Engineer: The target is a DUF2187 domain-containing protein from Bacillus: MDFNTIANKINAGDYVTFLYRNDPSLQLTGYIVSVLEHTSIVDISEMDSFFQLGIDERQVVRHEKYKKVPSKSCEKVAQ

The starting antibody Fv, with its heavy chain (HC) and light chain (LC) each numbered sequentially, is: VH: QVQLQQSGPRLVRPSQTLSLTCAISGDSISKDPSEFSWIRQSPSRGLEWLGRTNNGNFGVNDYAVSVKSRITVNPDTSRNQFTLQLNSVTPEDTALYYCARVSFVKSGGSIEKEYYWGQGTLVTVSS VL: QSALTQPASVSGSPGQSITISCTGTSSDVVRYNSFNWYQQHPDKAPKVLLYEASKRPSGVSSRFSGSKSGNTASLTISGLQAEDQADYHCSSVVDSFTIVFGGGTKLTVL

Predicted starting complex, target first:
């Protein structure tokens, strides 16, 4: 997968959804912090109640494993 | 003691919007990390997952491709419930509709799951 | 038809063990490591027996066990009892986000 092609389709700040690596029945949603060659770093901190599960706020997700979603409302981002 | 209680119409005319409600008792819709789903069942299609939302990011949902253009799942945290809206129904949407919740609990270093289902609402779509 | 194939029916006698299979039929991008099993009695909602192929939610009898091999999941019911007579369904996550169900298996206890 070409890094330049993926970078042109996805940007930092874009909201994405993906399945948790350790439990694919658990859907996580967050925003792209960084787009790397084969992966993106996704911040899921807006899923406040899910932190009691011990899931890291920063998730490294391969480009083929997430999809872009509409952004969340500003109220949910404000914590 | 958590229960999901469904309500909604039993008969809907073609081209109308089907709206169903799933009320949660015994627990807050927001308390434990949870996913909320709608599933339907018909003799011709069996069980069919329609879509889901979660209480970490209400409003960011997944829907089955077959209904994606017509479906909305809406949380209503003030009434401790969530709803299904299915637009432009046809007789092929006749089915027994279920709501479901899965709650996630960390236990001994792993994530365990607790499952809850509503009682079902039989919806007939006909003229 | 369904992306997950189950036998239409199985039968067993009280005290015996039976196994119900669920096989993925997708040719492309399908994940089978998220198999769930459900029991459904007549006029009742489904009940989750197993998740992640082999894990039991709290309150589910250890008589229900599961395994997977490749794209096939298996539900085993040991010590078969009359109340086990029901429909049994499997499900799995496919295409990373979509959930599909098998066609269901009617278990008859003779």

Analyst: All the structures and binding effects we discuss are predicted by computation, and none is measured in a laboratory.

Engineer: What does HC Lys106Leu, in CDR-H3, do?

Analyst: It leaves the predicted stability of the complex about the same, so the starting design remains the parent. Lysine and leucine both rest against target Leu53, and in the variant HC Phe104 also reaches target Ser25. This suggests that the hydrocarbon stretch of the lysine matters more here than its charge.

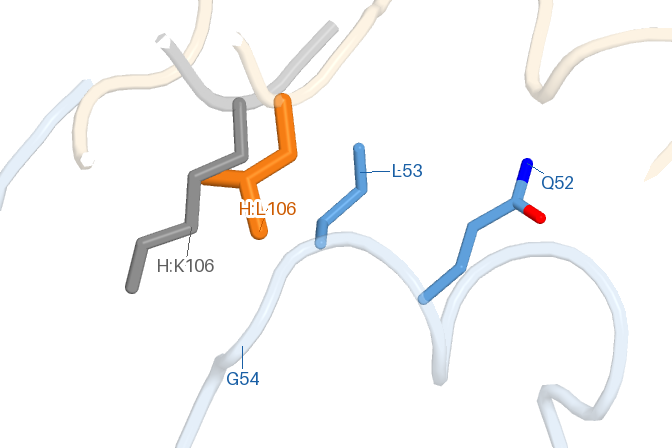
HC Lys106Leu is shown beside target Gln52, Leu53 and Gly54, with the old side chain gray, the new one orange and target residues blue. These views use one predicted model apiece and draw its polar contacts as dashes; the text counts only contacts that most of the models share.

Engineer: And HC Lys106Thr?

Analyst: That is predicted to destabilize the complex greatly. Lysine lies against target Leu53, whereas the threonine variant has no reliable binding geometry. A short side chain that branches beside the backbone may lack the reach that lysine and leucine share.

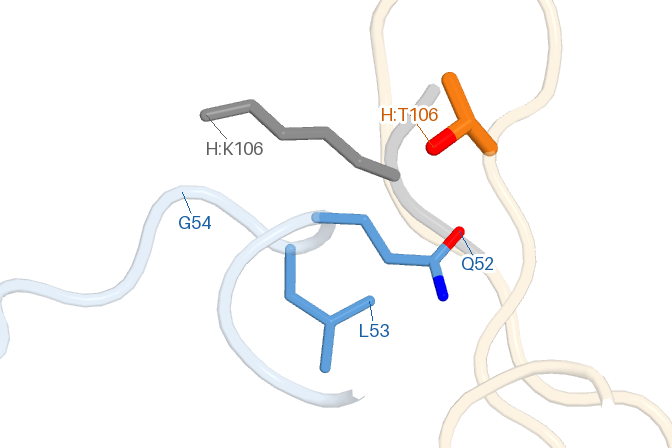
HC Lys106Thr is overlaid on the parent's pose, near target Gln52, Leu53 and Gly54.

Engineer: What about HC Gly59Gln, in CDR-H2?

Analyst: A large stabilization is predicted, and this variant becomes the parent. Glycine makes no lasting contact, and glutamine only grazes target Ser73. Nearby, however, HC Asn57 now settles against target Asp48 and hydrogen-bonds with it. Meanwhile HC Pro33, Phe104 and Ile111 lose contact with target Phe50, Leu53 and Ile55, respectively. The benefit may be indirect: replacing a flexible glycine could favor a loop shape that presents HC Asn57 to the target.

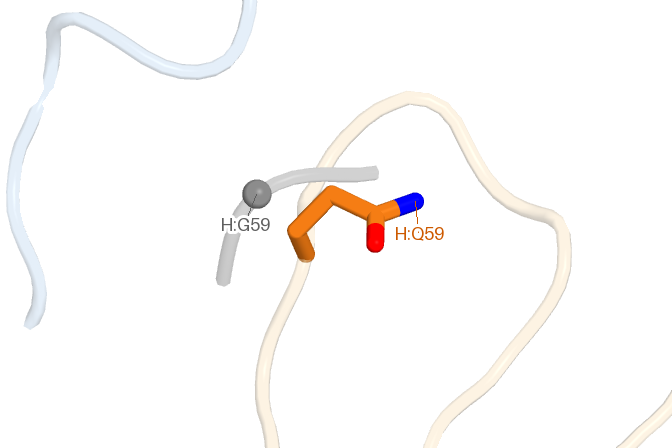
HC Gly59Gln is shown with no target residue close enough to be drawn.

Engineer: How does the neighboring HC Phe58Asn fare?

Analyst: It is predicted to destabilize the complex severely. In the parent, the ring nestles among target Tyr15, Thr29, Glu46 and Met47; with asparagine, the antibody cannot be placed with confidence. A small polar amide probably cannot cover that broad, partly hydrophobic patch.

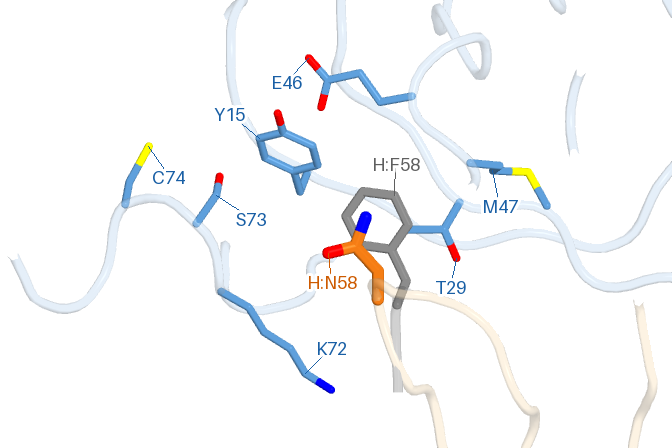
HC Phe58Asn appears with target residues including Tyr15, Thr29, Glu46 and Met47.

Engineer: What happens with HC Val60Asp, in the same loop?

Analyst: The complex is predicted to be destabilized, so valine stays. Valine touches target Thr17 and Val69. Aspartate keeps the threonine contact and hydrogen-bonds through its own backbone to target Gln27, but loses target Val69. The new bond may not repay the cost of putting a charge where a nonpolar group sat.

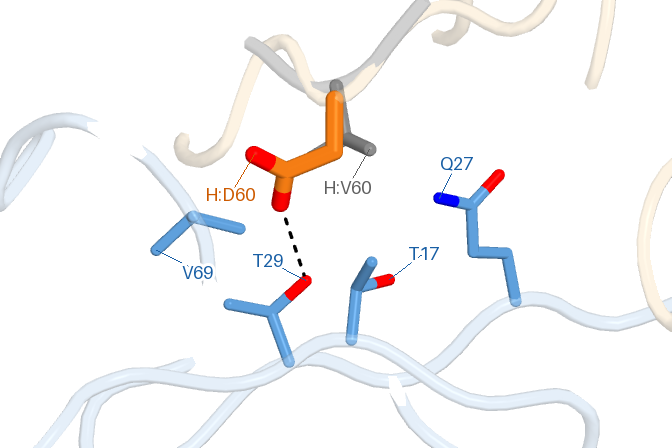
HC Val60Asp is drawn with target Thr17, Gln27, Thr29 and Val69.

Engineer: And HC Phe58Tyr?

Analyst: Strong destabilization is the prediction. Tyrosine keeps target Tyr15, Thr29 and Glu46, hydrogen-bonds to that glutamate, and trades target Met47 for Cys74. Elsewhere HC Phe104, HC Ile111 and LC Glu52 gain packing, but the backbone of HC Asn57 loses its bond to target Asp48. The hydroxyl may shift the loop enough to cost interactions worth more than those it adds.

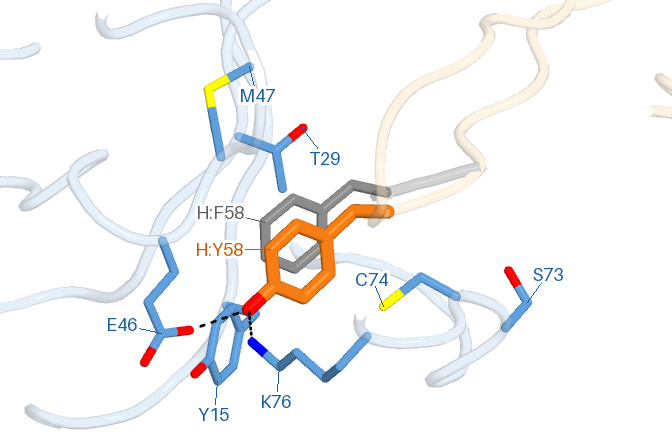
HC Phe58Tyr appears with target residues including Tyr15, Thr29, Glu46, Met47 and Cys74.

Engineer: What is the effect of HC Phe104Lys, in CDR-H3?

Analyst: This mutation is predicted to destabilize the complex sharply. Phenylalanine lies against target Ser25 and Leu26, and the lysine variant yields no dependable arrangement. A flexible, charged chain is probably a poor substitute for a flat ring beside that leucine.

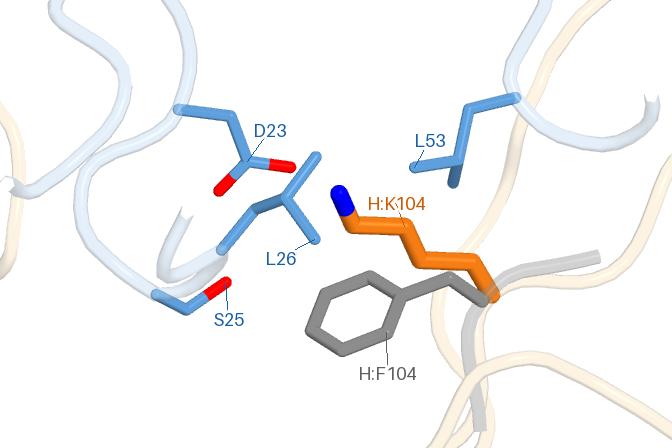
HC Phe104Lys is overlaid on the parent's pose, with target Asp23, Ser25, Leu26 and Leu53.

Engineer: How about LC Asn33Leu, in CDR-L1?

Analyst: It is predicted to stabilize the complex and is carried forward. Asparagine only brushes target Pro24, while leucine packs against it. Proline offers a nonpolar ring and no backbone hydrogen-bond donor, so a hydrocarbon partner plausibly suits it better than an amide.

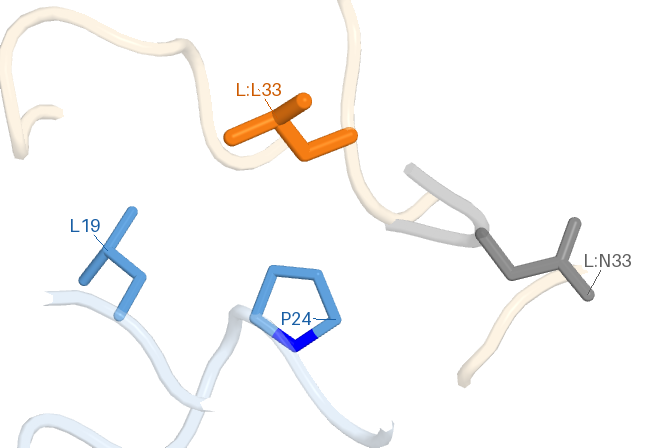
LC Asn33Leu is shown near target Leu19 and Pro24, with the earlier binder overlaid on the variant's pose.

Engineer: What comes of HC Phe58Lys/LC Phe97Tyr, in CDR-H2 and CDR-L3?

Analyst: Together they are predicted to destabilize the complex greatly. In the parent, HC Phe58 covers target Tyr15, Thr29, Glu46, Met47 and Cys74, and LC Phe97 covers target Thr17, Phe18, Leu19, Gln27 and Lys67. The variant's placement is uncertain. The earlier sensitivity of HC Phe58 makes the lysine a suspect, but the effect of the tyrosine cannot be separated from it.

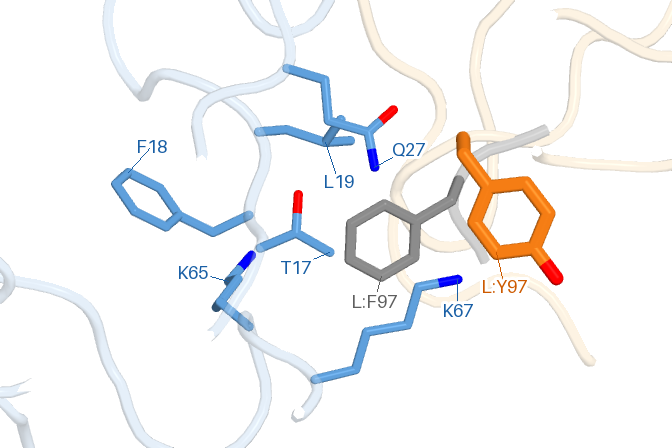
LC Phe97Tyr is overlaid on the parent's pose, with target residues including Thr17, Phe18, Leu19 and Lys67.

Engineer: And HC Lys106Arg/Lys113His, both in CDR-H3?

Analyst: The pair is predicted to stabilize the complex, giving a new parent. HC Lys106, which by now hydrogen-bonds to the backbone of target Gly54, gives way to an arginine that bonds to the backbone of target Leu53 and leans on that glycine. HC Lys113 has a salt bridge to target Asp23 and a hydrogen bond to target Ser25; histidine instead packs against the aspartate and hydrogen-bonds to it. LC Val93 loses touch with target Ser25. Both new side chains have flat groups that can combine packing with hydrogen bonding, which may help, but neither can be credited alone.

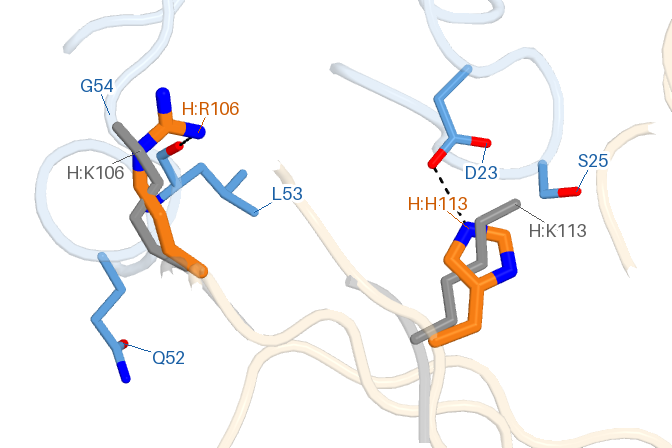
HC Lys106Arg/Lys113His is drawn with target Asp23, Ser25, Gln52, Leu53 and Gly54.

Engineer: What does HC Val60Ile/Ile111Leu do, across CDR-H2 and CDR-H3?

Analyst: Predicted stability is essentially unchanged, and the parent stays. HC Ile60 touches target Gln27 where valine touches target Thr17, HC Leu111 keeps the contact with target Leu53, and LC Val93 picks up target Pro24. These swaps among similar hydrophobic side chains seem tolerated, at least together.

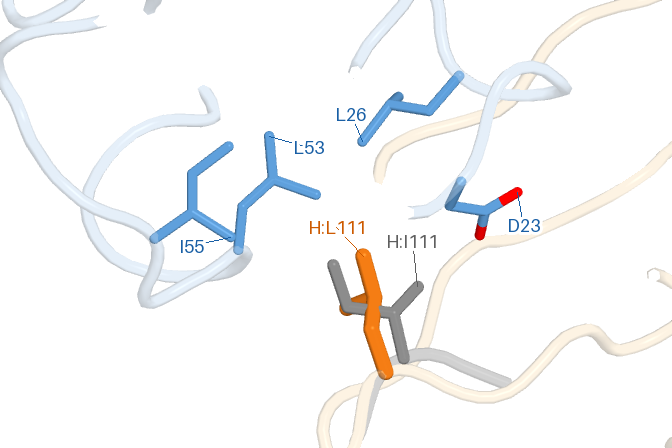
HC Ile111Leu appears beside target Asp23, Leu26, Leu53 and Ile55.

Engineer: How does HC Arg52His, in CDR-H2, turn out?

Analyst: The complex is predicted to be heavily destabilized. Arginine makes only glancing contact with target Gln27, yet histidine leaves no trustworthy model of the interface. The contacts do not explain so large an effect.

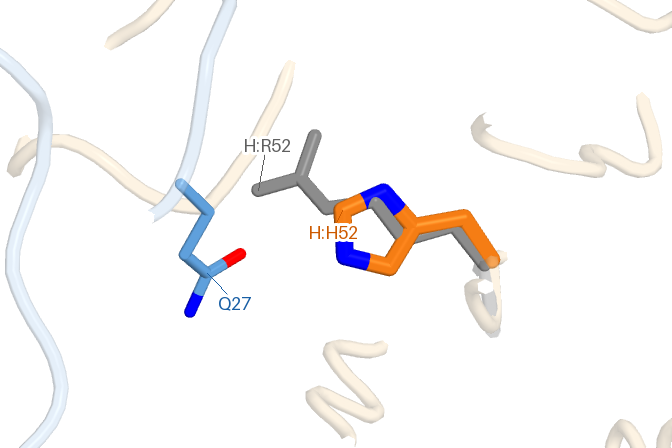
HC Arg52His is overlaid on the parent's pose, next to target Gln27.

Engineer: What about HC Asn55Phe/LC Ser34Lys, in CDR-H2 and CDR-L1?

Analyst: That combination is predicted to destabilize the complex strongly. HC Asn55 skims target Asp48 and LC Ser34 sits against target Pro24, while the variant has no well-defined fit. Both replacements are bulkier, so crowding is possible, but either or both could be responsible.

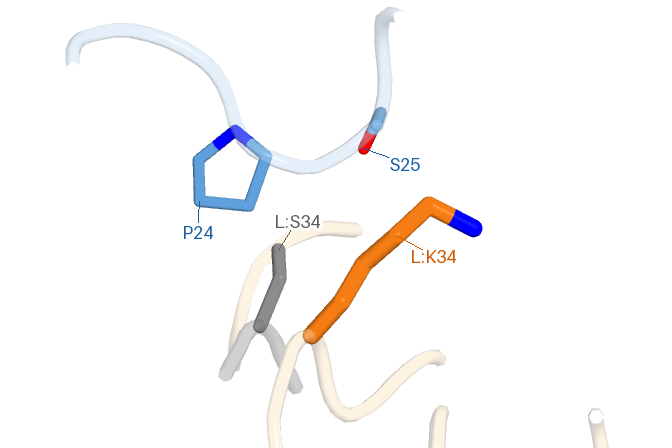
LC Ser34Lys is shown with target Pro24 and Ser25.

Engineer: And HC Val60Thr?

Analyst: A large destabilization is predicted. Valine rests on target Thr17, and with threonine the binding mode becomes uncertain. The two side chains are nearly the same shape, so exchanging a methyl for a hydroxyl points to polarity as the likely problem.

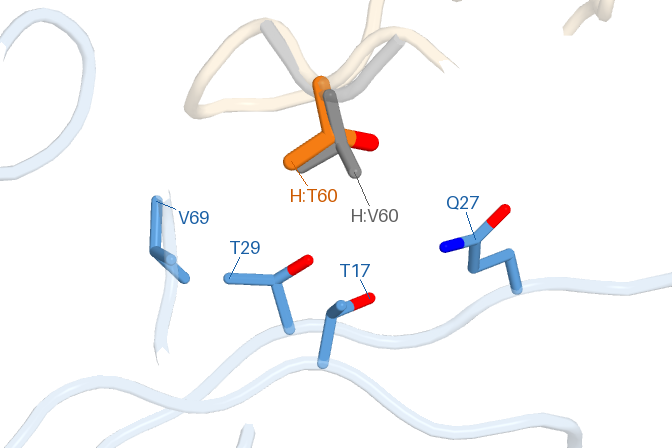
HC Val60Thr is overlaid on the parent's pose, among target Thr17, Gln27, Thr29 and Val69.

Engineer: What does HC Val60Ser give?

Analyst: It too is predicted to destabilize the complex greatly. No reliable arrangement replaces valine's packing against target Thr17. Serine is both smaller and polar, and alongside aspartate, threonine and the tolerated isoleucine pair, it suggests that this position needs a nonpolar side chain.

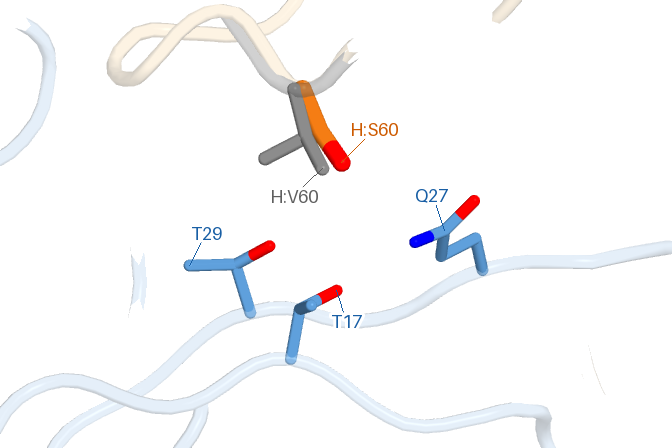
HC Val60Ser is overlaid on the parent's pose, near target Thr17, Gln27 and Thr29.

Engineer: How does HC Asn57Glu/His113Thr compare with the parent?

Analyst: Severe destabilization is predicted. HC Asn57 hydrogen-bonds to the backbone of target Glu46 and Asp48 and lies against target Met47 and Asp48, while HC His113 holds target Asp23. The variant cannot be positioned reliably. Glutamate may be repelled by the acidic loop, and threonine may fall short of target Asp23, though their shares of the loss are unknown.

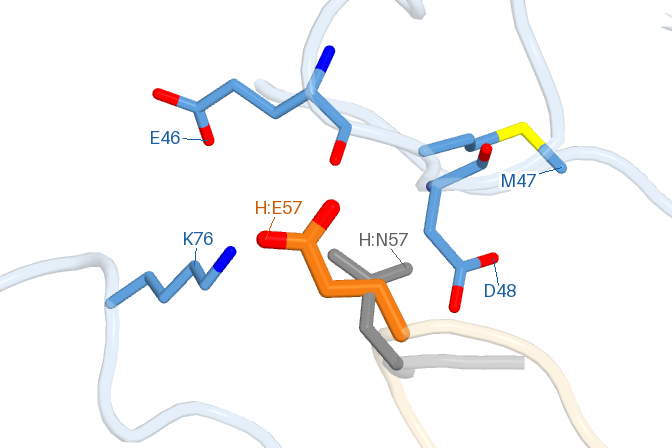
HC Asn57Glu is overlaid on the parent's pose, with target Glu46, Met47, Asp48 and Lys76.

Engineer: And LC Glu52Trp, in CDR-L2?

Analyst: It is predicted neither to stabilize nor to destabilize the complex appreciably, so glutamate stays. Glutamate touches target Asp23, bringing like charges together. Tryptophan removes that pairing and spreads over target Asn22, Asp23 and Pro24, and HC Val60 regains target Val69. The contacts do not explain why this brings no clear gain.

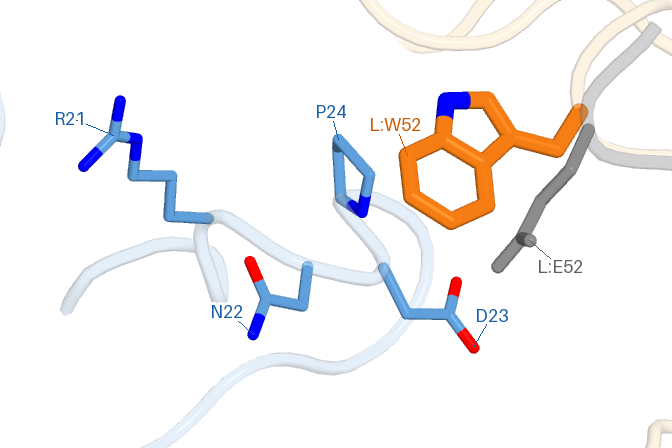
LC Glu52Trp is drawn beside target Arg21, Asn22, Asp23 and Pro24.

Engineer: Which design comes out best overall?

Analyst: The one carrying HC Gly59Gln/Lys106Arg/Lys113His and LC Asn33Leu. It is predicted to form a far more stable complex than the starting design, with a confidently modelled interface. Its sequence is: VH: QVQLQQSGPRLVRPSQTLSLTCAISGDSISKDPSEFSWIRQSPSRGLEWLGRTNNGNFQVNDYAVSVKSRITVNPDTSRNQFTLQLNSVTPEDTALYYCARVSFVRSGGSIEHEYYWGQGTLVTVSS VL: QSALTQPASVSGSPGQSITISCTGTSSDVVRYLSFNWYQQHPDKAPKVLLYEASKRPSGVSSRFSGSKSGNTASLTISGLQAEDQADYHCSSVVDSFTIVFGGGTKLTVL

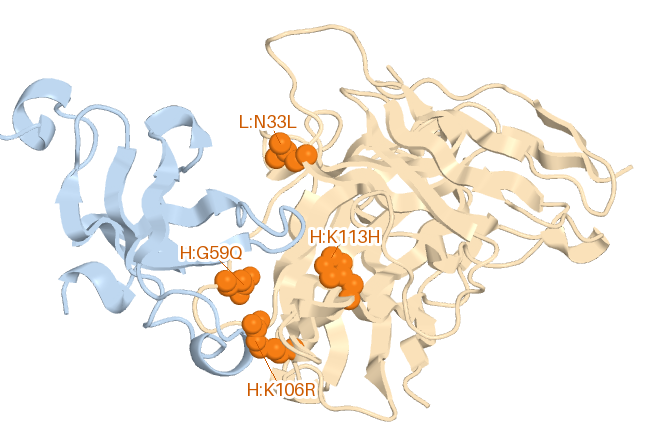
The whole final complex is shown with the target pale blue, the binder pale orange and the side chains that differ from the start as orange spheres.

Engineer: What does this target want from a binder?

Analyst: The predictions favor nonpolar packing combined with hydrogen bonds to the backbone of the target's loops. Aromatic rings carry much of the packing: HC Phe58 on the patch around target Tyr15 and Met47, HC Phe104 on target Ser25 and Leu26, and LC Phe97, never varied alone, along target Thr17 to Leu19. Aliphatic side chains are favored at HC Val60, against target Thr17, and at LC Leu33, against target Pro24.

Among polar groups, they favor HC Asn57 bonding to the backbone of target Glu46 and Asp48, apparently helped by HC Gln59. They also favor a long side chain at HC position 106, best as arginine in combination with HC His113 on target Asp23. HC Glu35 and Asp62 engage target Gln27, and the latter forms a salt bridge with target Lys67, though no variant tests them.

They disfavor polar replacements for HC Val60, asparagine or even tyrosine for HC Phe58, lysine for HC Phe104, threonine at HC position 106 and histidine for HC Arg52. Extra contacts alone do not ensure a predicted gain, especially when they come at the expense of the backbone bonding of CDR-H2.